The starting design was a 115-residue nanobody modelled against a Pseudoduganella rivuli protein containing a regulator of ribonuclease activity B domain.

Target: MRKASLPMFNKFIIGCVLAATTLLANAQSPALAQDAQVIESLRKNGSDFTKHHRVDYFFVMPSEASAKAIAAELAAAGFAVQQIGVPPKQKTWEVHVQRLQLVQVDDMQATTIAFTTLAKKYGGDYDGWGAPAAK

Starting nanobody: EVQLVESGGGLVQAGESLRLSCAASGSLSGTYLAGWYRQPPGKQREGVAAIVLEDPTVYAESVKGRFAISKANAKNTVYLQMNSLRPEDTAVYYCKVIDVDGDYWGQGTQVTVSS

Modelled complex:
């Protein structure tokens, strides 16, 4: 089951992507353990990892300007901007981008590290990724 | 599509340095990921260093402080500077690029670090 219960993940079935580690590397952060858990969930749901997945990425930004800046940077690298906005009953700006891509644990963990740093550069947070299973 | 050719591998002694180069047949501007991966003898391929988008660099914990990745977009080349090499760094090193069209791998270059 793949699920995103956070408000900005409305197009995914309700759920939480936070997970305990399933494969430990020395000094592995909880966010990197979460990447491995999402991939394991895709595997359990029958994903074919030789195929491209429609991967959704989420950022929480403090302002419209910072949301537009990070979205522009991602768009320049070929990510499709799906939404920039303030979700109902929230004060922060959410950025949702999407990319059709292969999913490999090392790439997703490198992305998590890099996107966390990128979001912090603009004063925001990287909120993770998800994808429907690719069959 | 992009073709990648690695160079700069070889046999060195522990503590020495090597610089790997990865020449791309196309533009590296605006790539999602450009990175170096390695496959030690008898082990699975593992990530070493990556540039994600144009700015943040990411390193495996085992190489932080010793290795530095860089990308020269004007030369369509990705580099890996490897300092203070250890026998554990012995592997085939692969360049990888992910752009809007797909994932591309080089054929690899052998690095052997003797004690």
């Amino acid at each position: 089951m793949r699920k995103a219960s956070l408000p900005m993940f409305n197009k995914f079935i309700i759920g939480c992507v936070l997970a305990a580690t399933t494969l430990l590397a020395n000094a592995q952060s909880p966010a990197l353990a979460q990447d491995a858990q999402v991939i394991e969930s895709l595997r359990k749901n029958g994903s074919d990892f030789t195929k491209h997945h429609r991967v959704d990425y989420f950022f929480v930004m403090p302002s419209e300007a910072s949301a537009k800046a990070i979205a522009a940077e991602l768009a320049a690298a070929g990510f499709a901007v799906q939404q920039i906005g303030v979700p109902p009953k929230q004060k922060t700006w959410e950025v949702h981008v999407q990319r059709l891509q292969l999913v490999q644990v090392d790439d997703m963990q490198a992305t998590t590290i890099a996107f966390t740093t990128l979001a912090k550069k603009y004063g925001g947070d990287y909120d993770g990724w998800g994808a429907p299973a690719a069959k | 599509e992009v073709q990648l050719v690695e160079s700069g591998g070889g046999l060195v002694q522990a503590g020495e340095s090597l610089r790997l180069s990865c020449a791309a047949s196309g533009s590296l501007s605006g790539t999602y990921l450009a990175g170096w991966y390695r496959q030690p003898p008898g082990k699975q391929r593992e990530g070493v260093a990556a540039i994600v988008l144009e700015d943040p660099t990411v390193y495996a914990e085992s190489v932080k402080g010793r290795f530095a990745i860089s990308k020269a977009n004007a030369k369509n080349t990705v580099y890996l500077q490897m300092n203070s090499l250890r026998p554990e760094d012995t592997a085939v090193y692969y360049c990888k690029v992910i752009d809007v069209d797909g994932d591309y791998w080089g054929q690899g270059t052998q690095v052997t670090v003797s004690s």

All structures and outcomes here were computed rather than measured. Numbering runs sequentially along each chain, not by an antibody scheme.

The nanobody's CDR2 loop lay along a target helix, against Ala110, Ile113, Ala114 and Phe115. In CDR1, Tyr32 packed against target Phe79 and Arg99 and hydrogen-bonded to target Tyr57 and Thr111. In CDR3, Lys96 engaged target Gln104 and Asp107. Framework Tyr37 and the backbone of Gly47 added hydrogen bonds to target Asp107 and Asp106, respectively.

## Round 1: Ile98→Phe

Introducing Ile98→Phe made the nanobody a tighter predicted partner, and it became the incumbent, the best design so far. This CDR3 isoleucine had only grazed target Arg99 and Asp107, whereas the larger ring rested against both, probably filling spare room. Other contacts shifted too: binder Val100 reached target Ala77, while binder Asp55 lost its salt bridge to target Lys121.

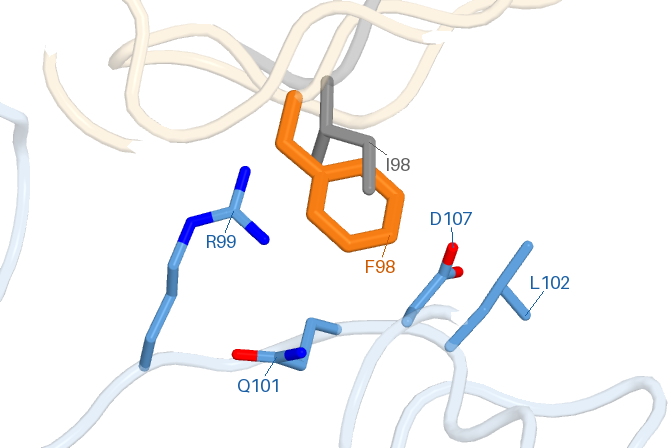
Ile98→Phe near target Arg99 and Asp107, with the old side chain gray, the new one orange and target residues blue. Only one of the repeated predictions is pictured each time, with dashes for its possible hydrogen bonds; the text counts only contacts that most of the models share.

## Round 2: Asp103→Trp

Asp103→Trp was predicted to bind far more loosely and was dropped. In the incumbent, this CDR3 aspartate formed a salt bridge with target Arg99 and hydrogen bonds to target His52 and the Leu102 backbone. The variant could not be placed reliably, perhaps because a bulky, neutral indole cannot replace those carboxylate interactions.

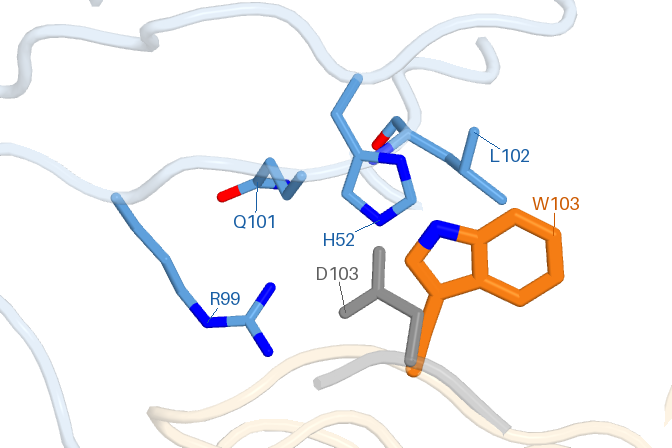
Asp103→Trp overlaid on the incumbent's pose, near target His52, Arg99 and Leu102.

## Round 3: Leu33→Met/Val52→Ile

With Leu33→Met/Val52→Ile, the modelled hold loosened greatly, so the incumbent stayed. In CDR1, methionine only brushed target Asp107, where leucine had packed. In CDR2, isoleucine kept valine's contacts with target Ala110 and Ala114. Binder Tyr32 lost its hydrogen bond to target Tyr57 and its packing on Thr111, suggesting a wider disturbance that could not be assigned to either mutation alone.

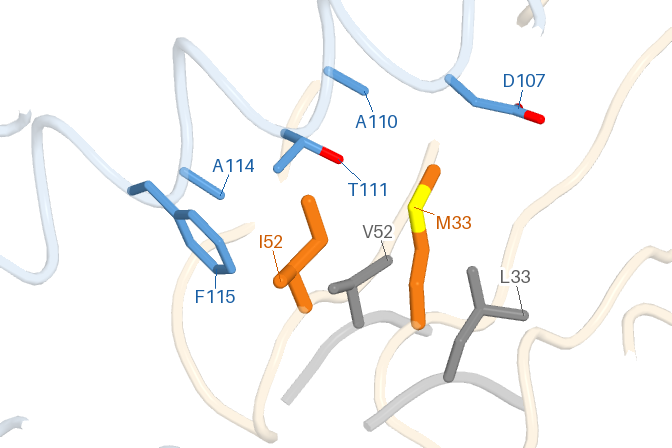
Leu33→Met/Val52→Ile near target Asp107, Ala110 and Ala114.

## Round 4: Pro56→Arg/Asp103→Asn

Pro56→Arg/Asp103→Asn brought a large predicted affinity loss and was set aside. No trustworthy pose emerged. Asparagine removed the charge that had paired with target Arg99, while arginine put a long, positive side chain where the CDR2 proline had touched target Ala114. Either could have been responsible.

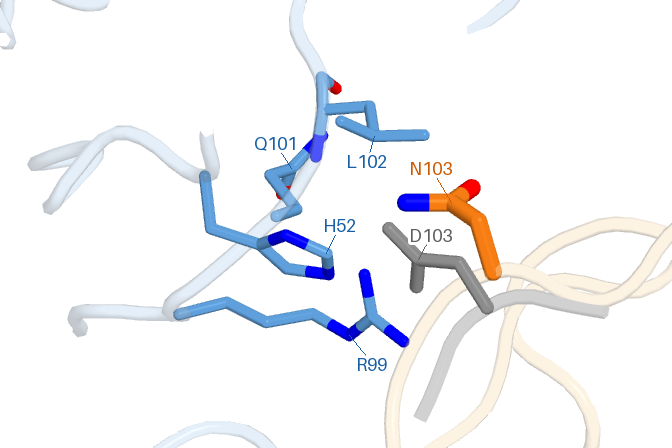
Asp103→Asn overlaid on the incumbent's pose, near target His52, Arg99 and Leu102.

## Round 5: Pro56→Tyr

The Pro56→Tyr variant looked like a better binder in the prediction and became the incumbent. Proline had packed only against target Ala114. Tyrosine kept that contact and reached Thr117 and Leu118 on the next turn of the target helix, so the gain plausibly came from covering more nonpolar surface.

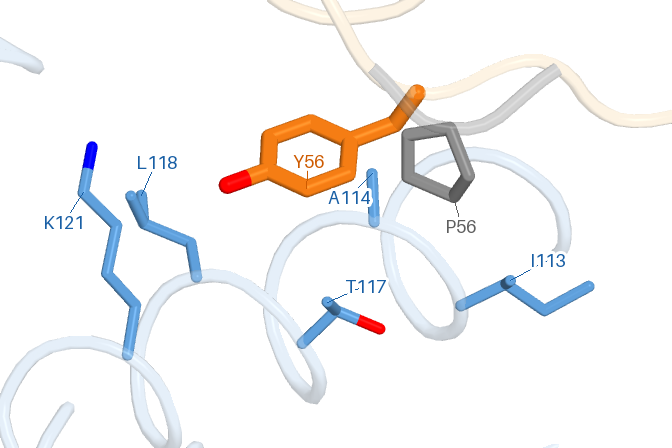
Pro56→Tyr beside target Ala114, Thr117, Leu118 and Lys121.

## Round 6: Asp55→Asn/Phe98→Ile

Following Asp55→Asn/Phe98→Ile, the nanobody was expected to bind more strongly, and both mutations were carried forward. Binder position 55 had no consistent target contact before or after, and the restored Ile98 again merely grazed target Arg99 and Asp107.

Although some packing was lost, binder Tyr56 gained hydrogen bonds to target Glu73 and Lys121. Removing the neighbouring negative charge may have helped it settle, but the paired change left neither mutation with sole credit.

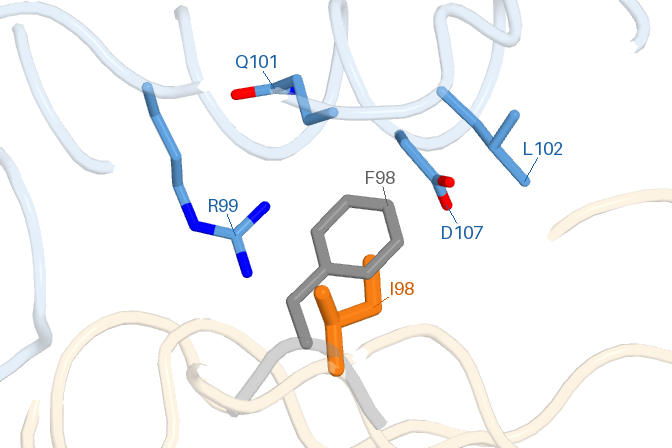
Phe98→Ile near target Arg99, Gln101, Leu102 and Asp107.

## Round 7: Val58→Phe

Introducing Val58→Phe made the nanobody a looser predicted partner, so valine stayed. Both side chains at this CDR2 position lay against target Ala110 and Ile113, and binder Leu33 regained packing on target Asp107. The contacts did not explain the loss, though the ring may have fitted awkwardly against the helix.

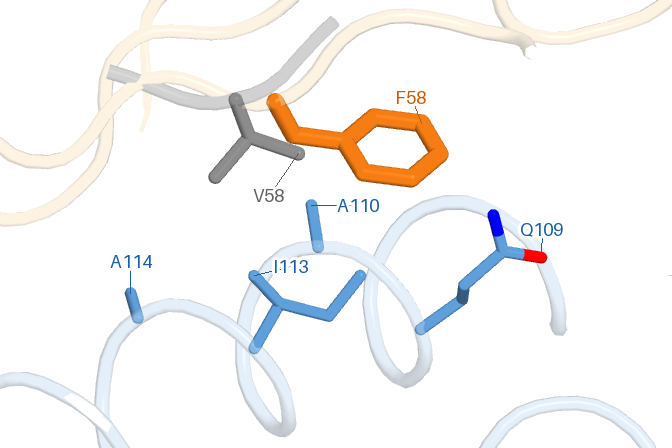
Val58→Phe beside target Ala110 and Ile113.

## Round 8: Tyr56→Phe

Tyr56→Phe was computed to bind more loosely and was not kept. The ring still covered target Ala114, Thr117 and Leu118, but the hydrogen bonds to target Glu73 and Lys121 disappeared. Since these side chains differ only by a hydroxyl, this was clean evidence that the polar tip contributed in the model.

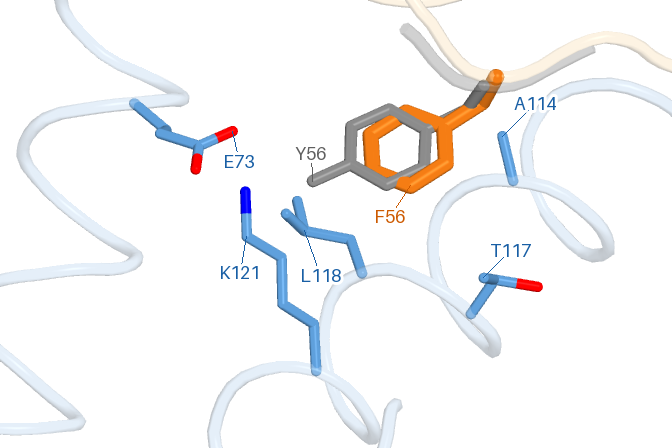
Tyr56→Phe among target Glu73, Ala114, Thr117, Leu118 and Lys121.

## Round 9: Ile98→Leu

With Ile98→Leu, the predicted hold loosened sharply, and isoleucine remained. Both isomers only skimmed target Arg99 and Asp107. Binder Asp103 regained bonds to target Arg99 and Leu102, but binder Tyr56 lost its bonds to target Glu73 and Lys121. Moving the side-chain branch may have shifted the nanobody's seating at CDR2's expense; the local contacts alone offered no explanation.

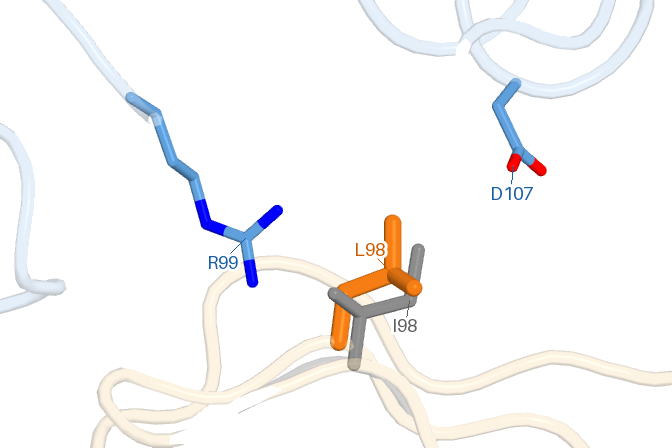
Ile98→Leu near target Arg99 and Asp107.

## Round 10: Val58→Gly

Val58→Gly signalled a large loss of computed affinity and was discarded. Valine had rested against target Ala110 and Ile113, while glycine made no lasting contact. Removing the side chain probably cost hydrophobic burial and may have made the backbone more flexible. Together with round 7, this suggested a preference for a medium-sized nonpolar group.

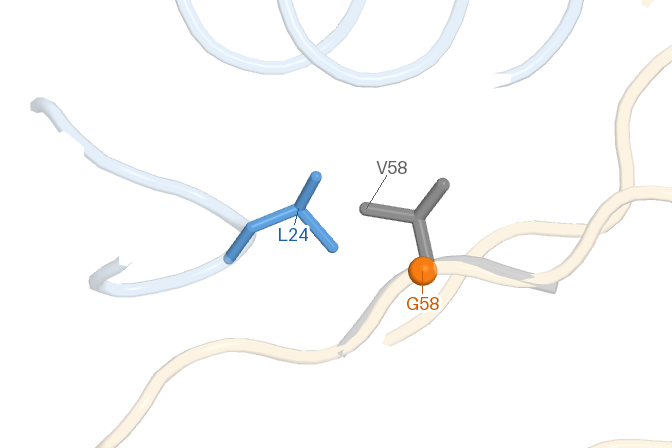
Val58→Gly with the incumbent overlaid on the new pose, showing target Leu24.

## Round 11: Asn55→Arg/Val100→Lys

The Asn55→Arg/Val100→Lys variant looked like a worse binder in the model, and the incumbent stood. Binder Arg55 formed a salt bridge with target Glu73 but approached the like-charged target Lys121, and binder Tyr56 lost its hydrogen bonds to both. In CDR3, Lys100 gave up valine's faint contacts with target Ala77 and Gly78. Arginine may have competed with tyrosine, although its effect was not isolated.

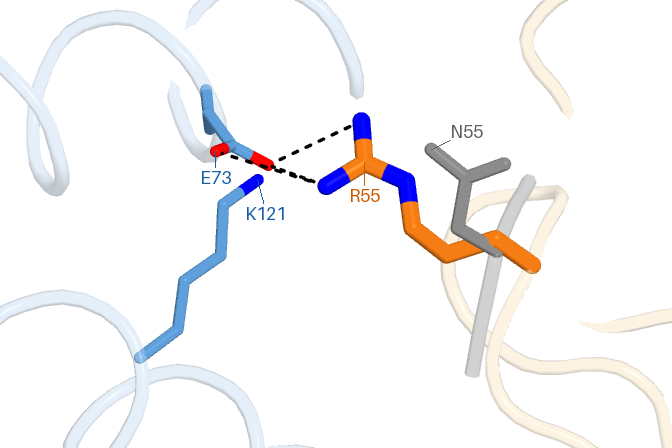
Asn55→Arg near target Glu73 and Lys121.

## Round 12: Lys96→Asp

Following Lys96→Asp, predicted binding was far weaker, so lysine was retained. It had supplied a hydrogen bond to target Gln104 and a salt bridge to target Asp107. The variant had no dependable pose, consistent with a short, negative side chain turning attraction into repulsion.

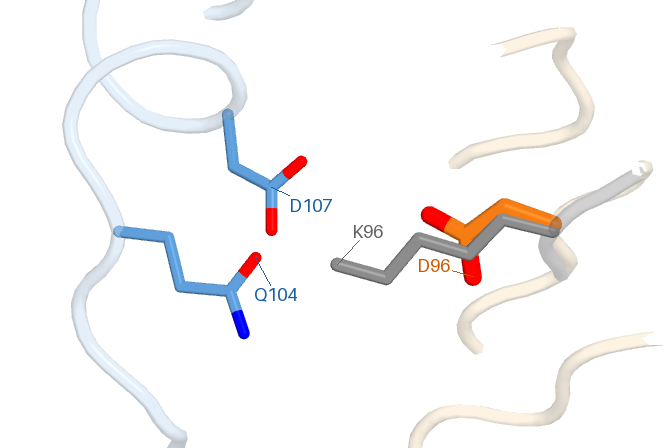
Lys96→Asp overlaid on the incumbent's pose, near target Gln104 and Asp107.

## Round 13: Tyr32→Gln/Val58→Met

Introducing Tyr32→Gln/Val58→Met gave a much looser predicted partner, which was dropped. Its placement was too uncertain to read new contacts. Glutamine removed the ring that had lain against target Phe79 and Arg99, and methionine replaced the compact valine beside target Ala110 and Ile113 with a flexible chain. Either or both may have hurt.

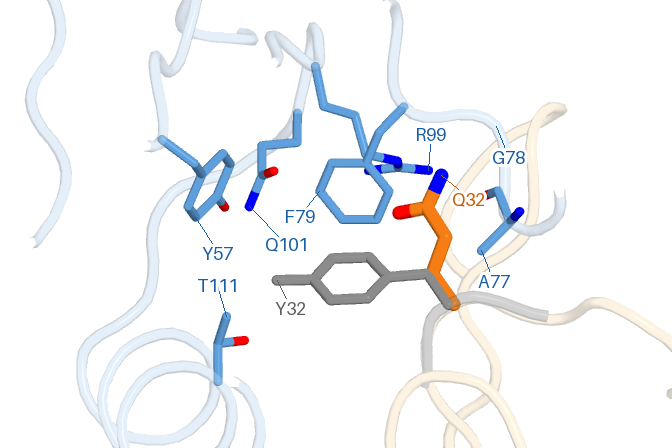
Tyr32→Gln overlaid on the incumbent's pose, near target Phe79, Arg99 and Thr111.

## Round 14: Val100→Gln

Val100→Gln was predicted to bind about as well as the incumbent, which stayed. Valine had lightly touched target Ala77, Gly78 and Arg99. Glutamine packed against that glycine, and binder Tyr56 added packing on target Glu73. The extra contacts brought no clear benefit, suggesting that position 100 was peripheral.

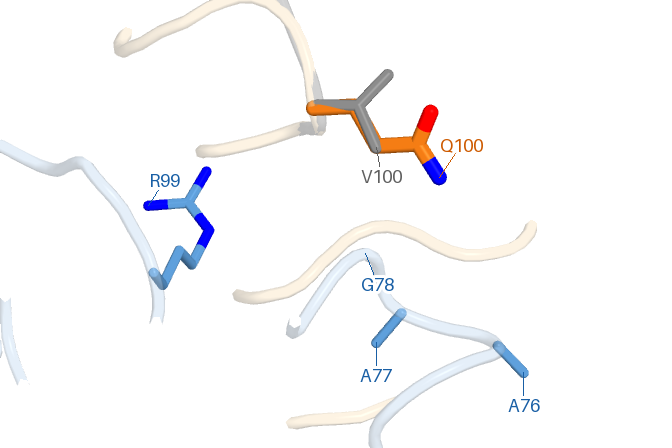
Val100→Gln near target Ala77, Gly78 and Arg99.

## Round 15: Tyr32→Trp

With Tyr32→Trp, the modelled hold became far looser, and tyrosine stayed. Tryptophan kept the packing against target Phe79 and Arg99 and also touched Gln101 and Thr111, but lost the hydrogen bond to that threonine. Broader contact apparently could not make up for the missing hydroxyl or a poorer fit.

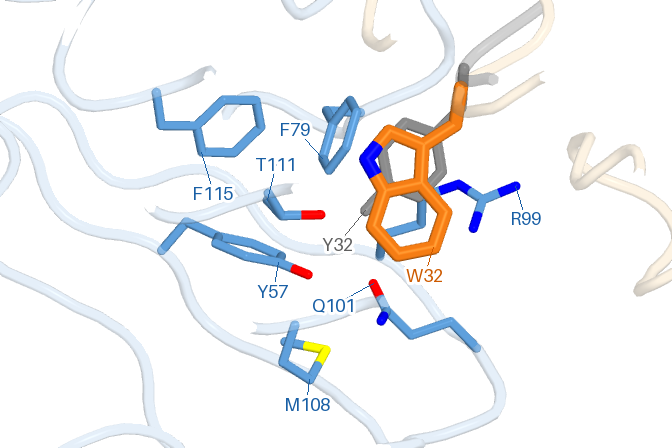
Tyr32→Trp among target Phe79, Arg99, Gln101 and Thr111.

## The resulting design

The best design came from round 6 and was predicted to bind far better than the start. With position 98 back to isoleucine, it differed only by Asp55→Asn/Pro56→Tyr.

Final nanobody: EVQLVESGGGLVQAGESLRLSCAASGSLSGTYLAGWYRQPPGKQREGVAAIVLENYTVYAESVKGRFAISKANAKNTVYLQMNSLRPEDTAVYYCKVIDVDGDYWGQGTQVTVSS

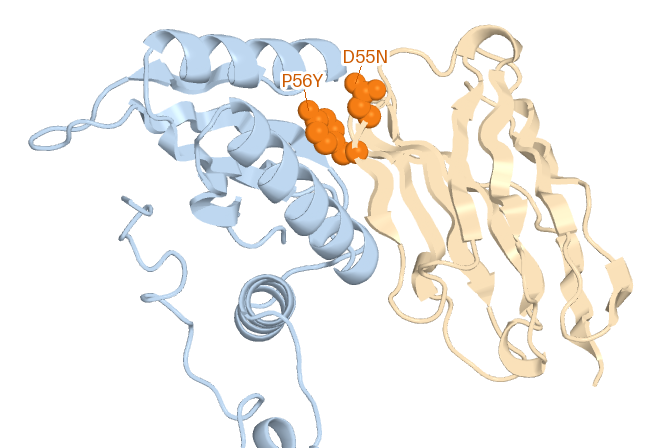
The final complex, with the target pale blue, the binder pale orange, and binder Asn55 and Tyr56 as orange spheres.

The predictions favored binder tyrosines that both packed and hydrogen-bonded: Tyr32 at target Phe79 and Thr111, and Tyr56 along the target helix with its hydroxyl reaching Glu73 and Lys121. They also favored a compact hydrophobic residue at binder position 58, a positive Lys96 opposite target Asp107, and probably Asp103, whose contacts varied between models. Neutral Asn55 and Ile98 did well together, while position 100 tolerated glutamine.

The predictions argued against reversing the charge at binder position 96, putting tryptophan at 32 or 103, stripping or greatly enlarging the side chain at 58, and placing leucine at 98. New salt bridges did not pay when they came with the loss of binder Tyr56's hydrogen bonds.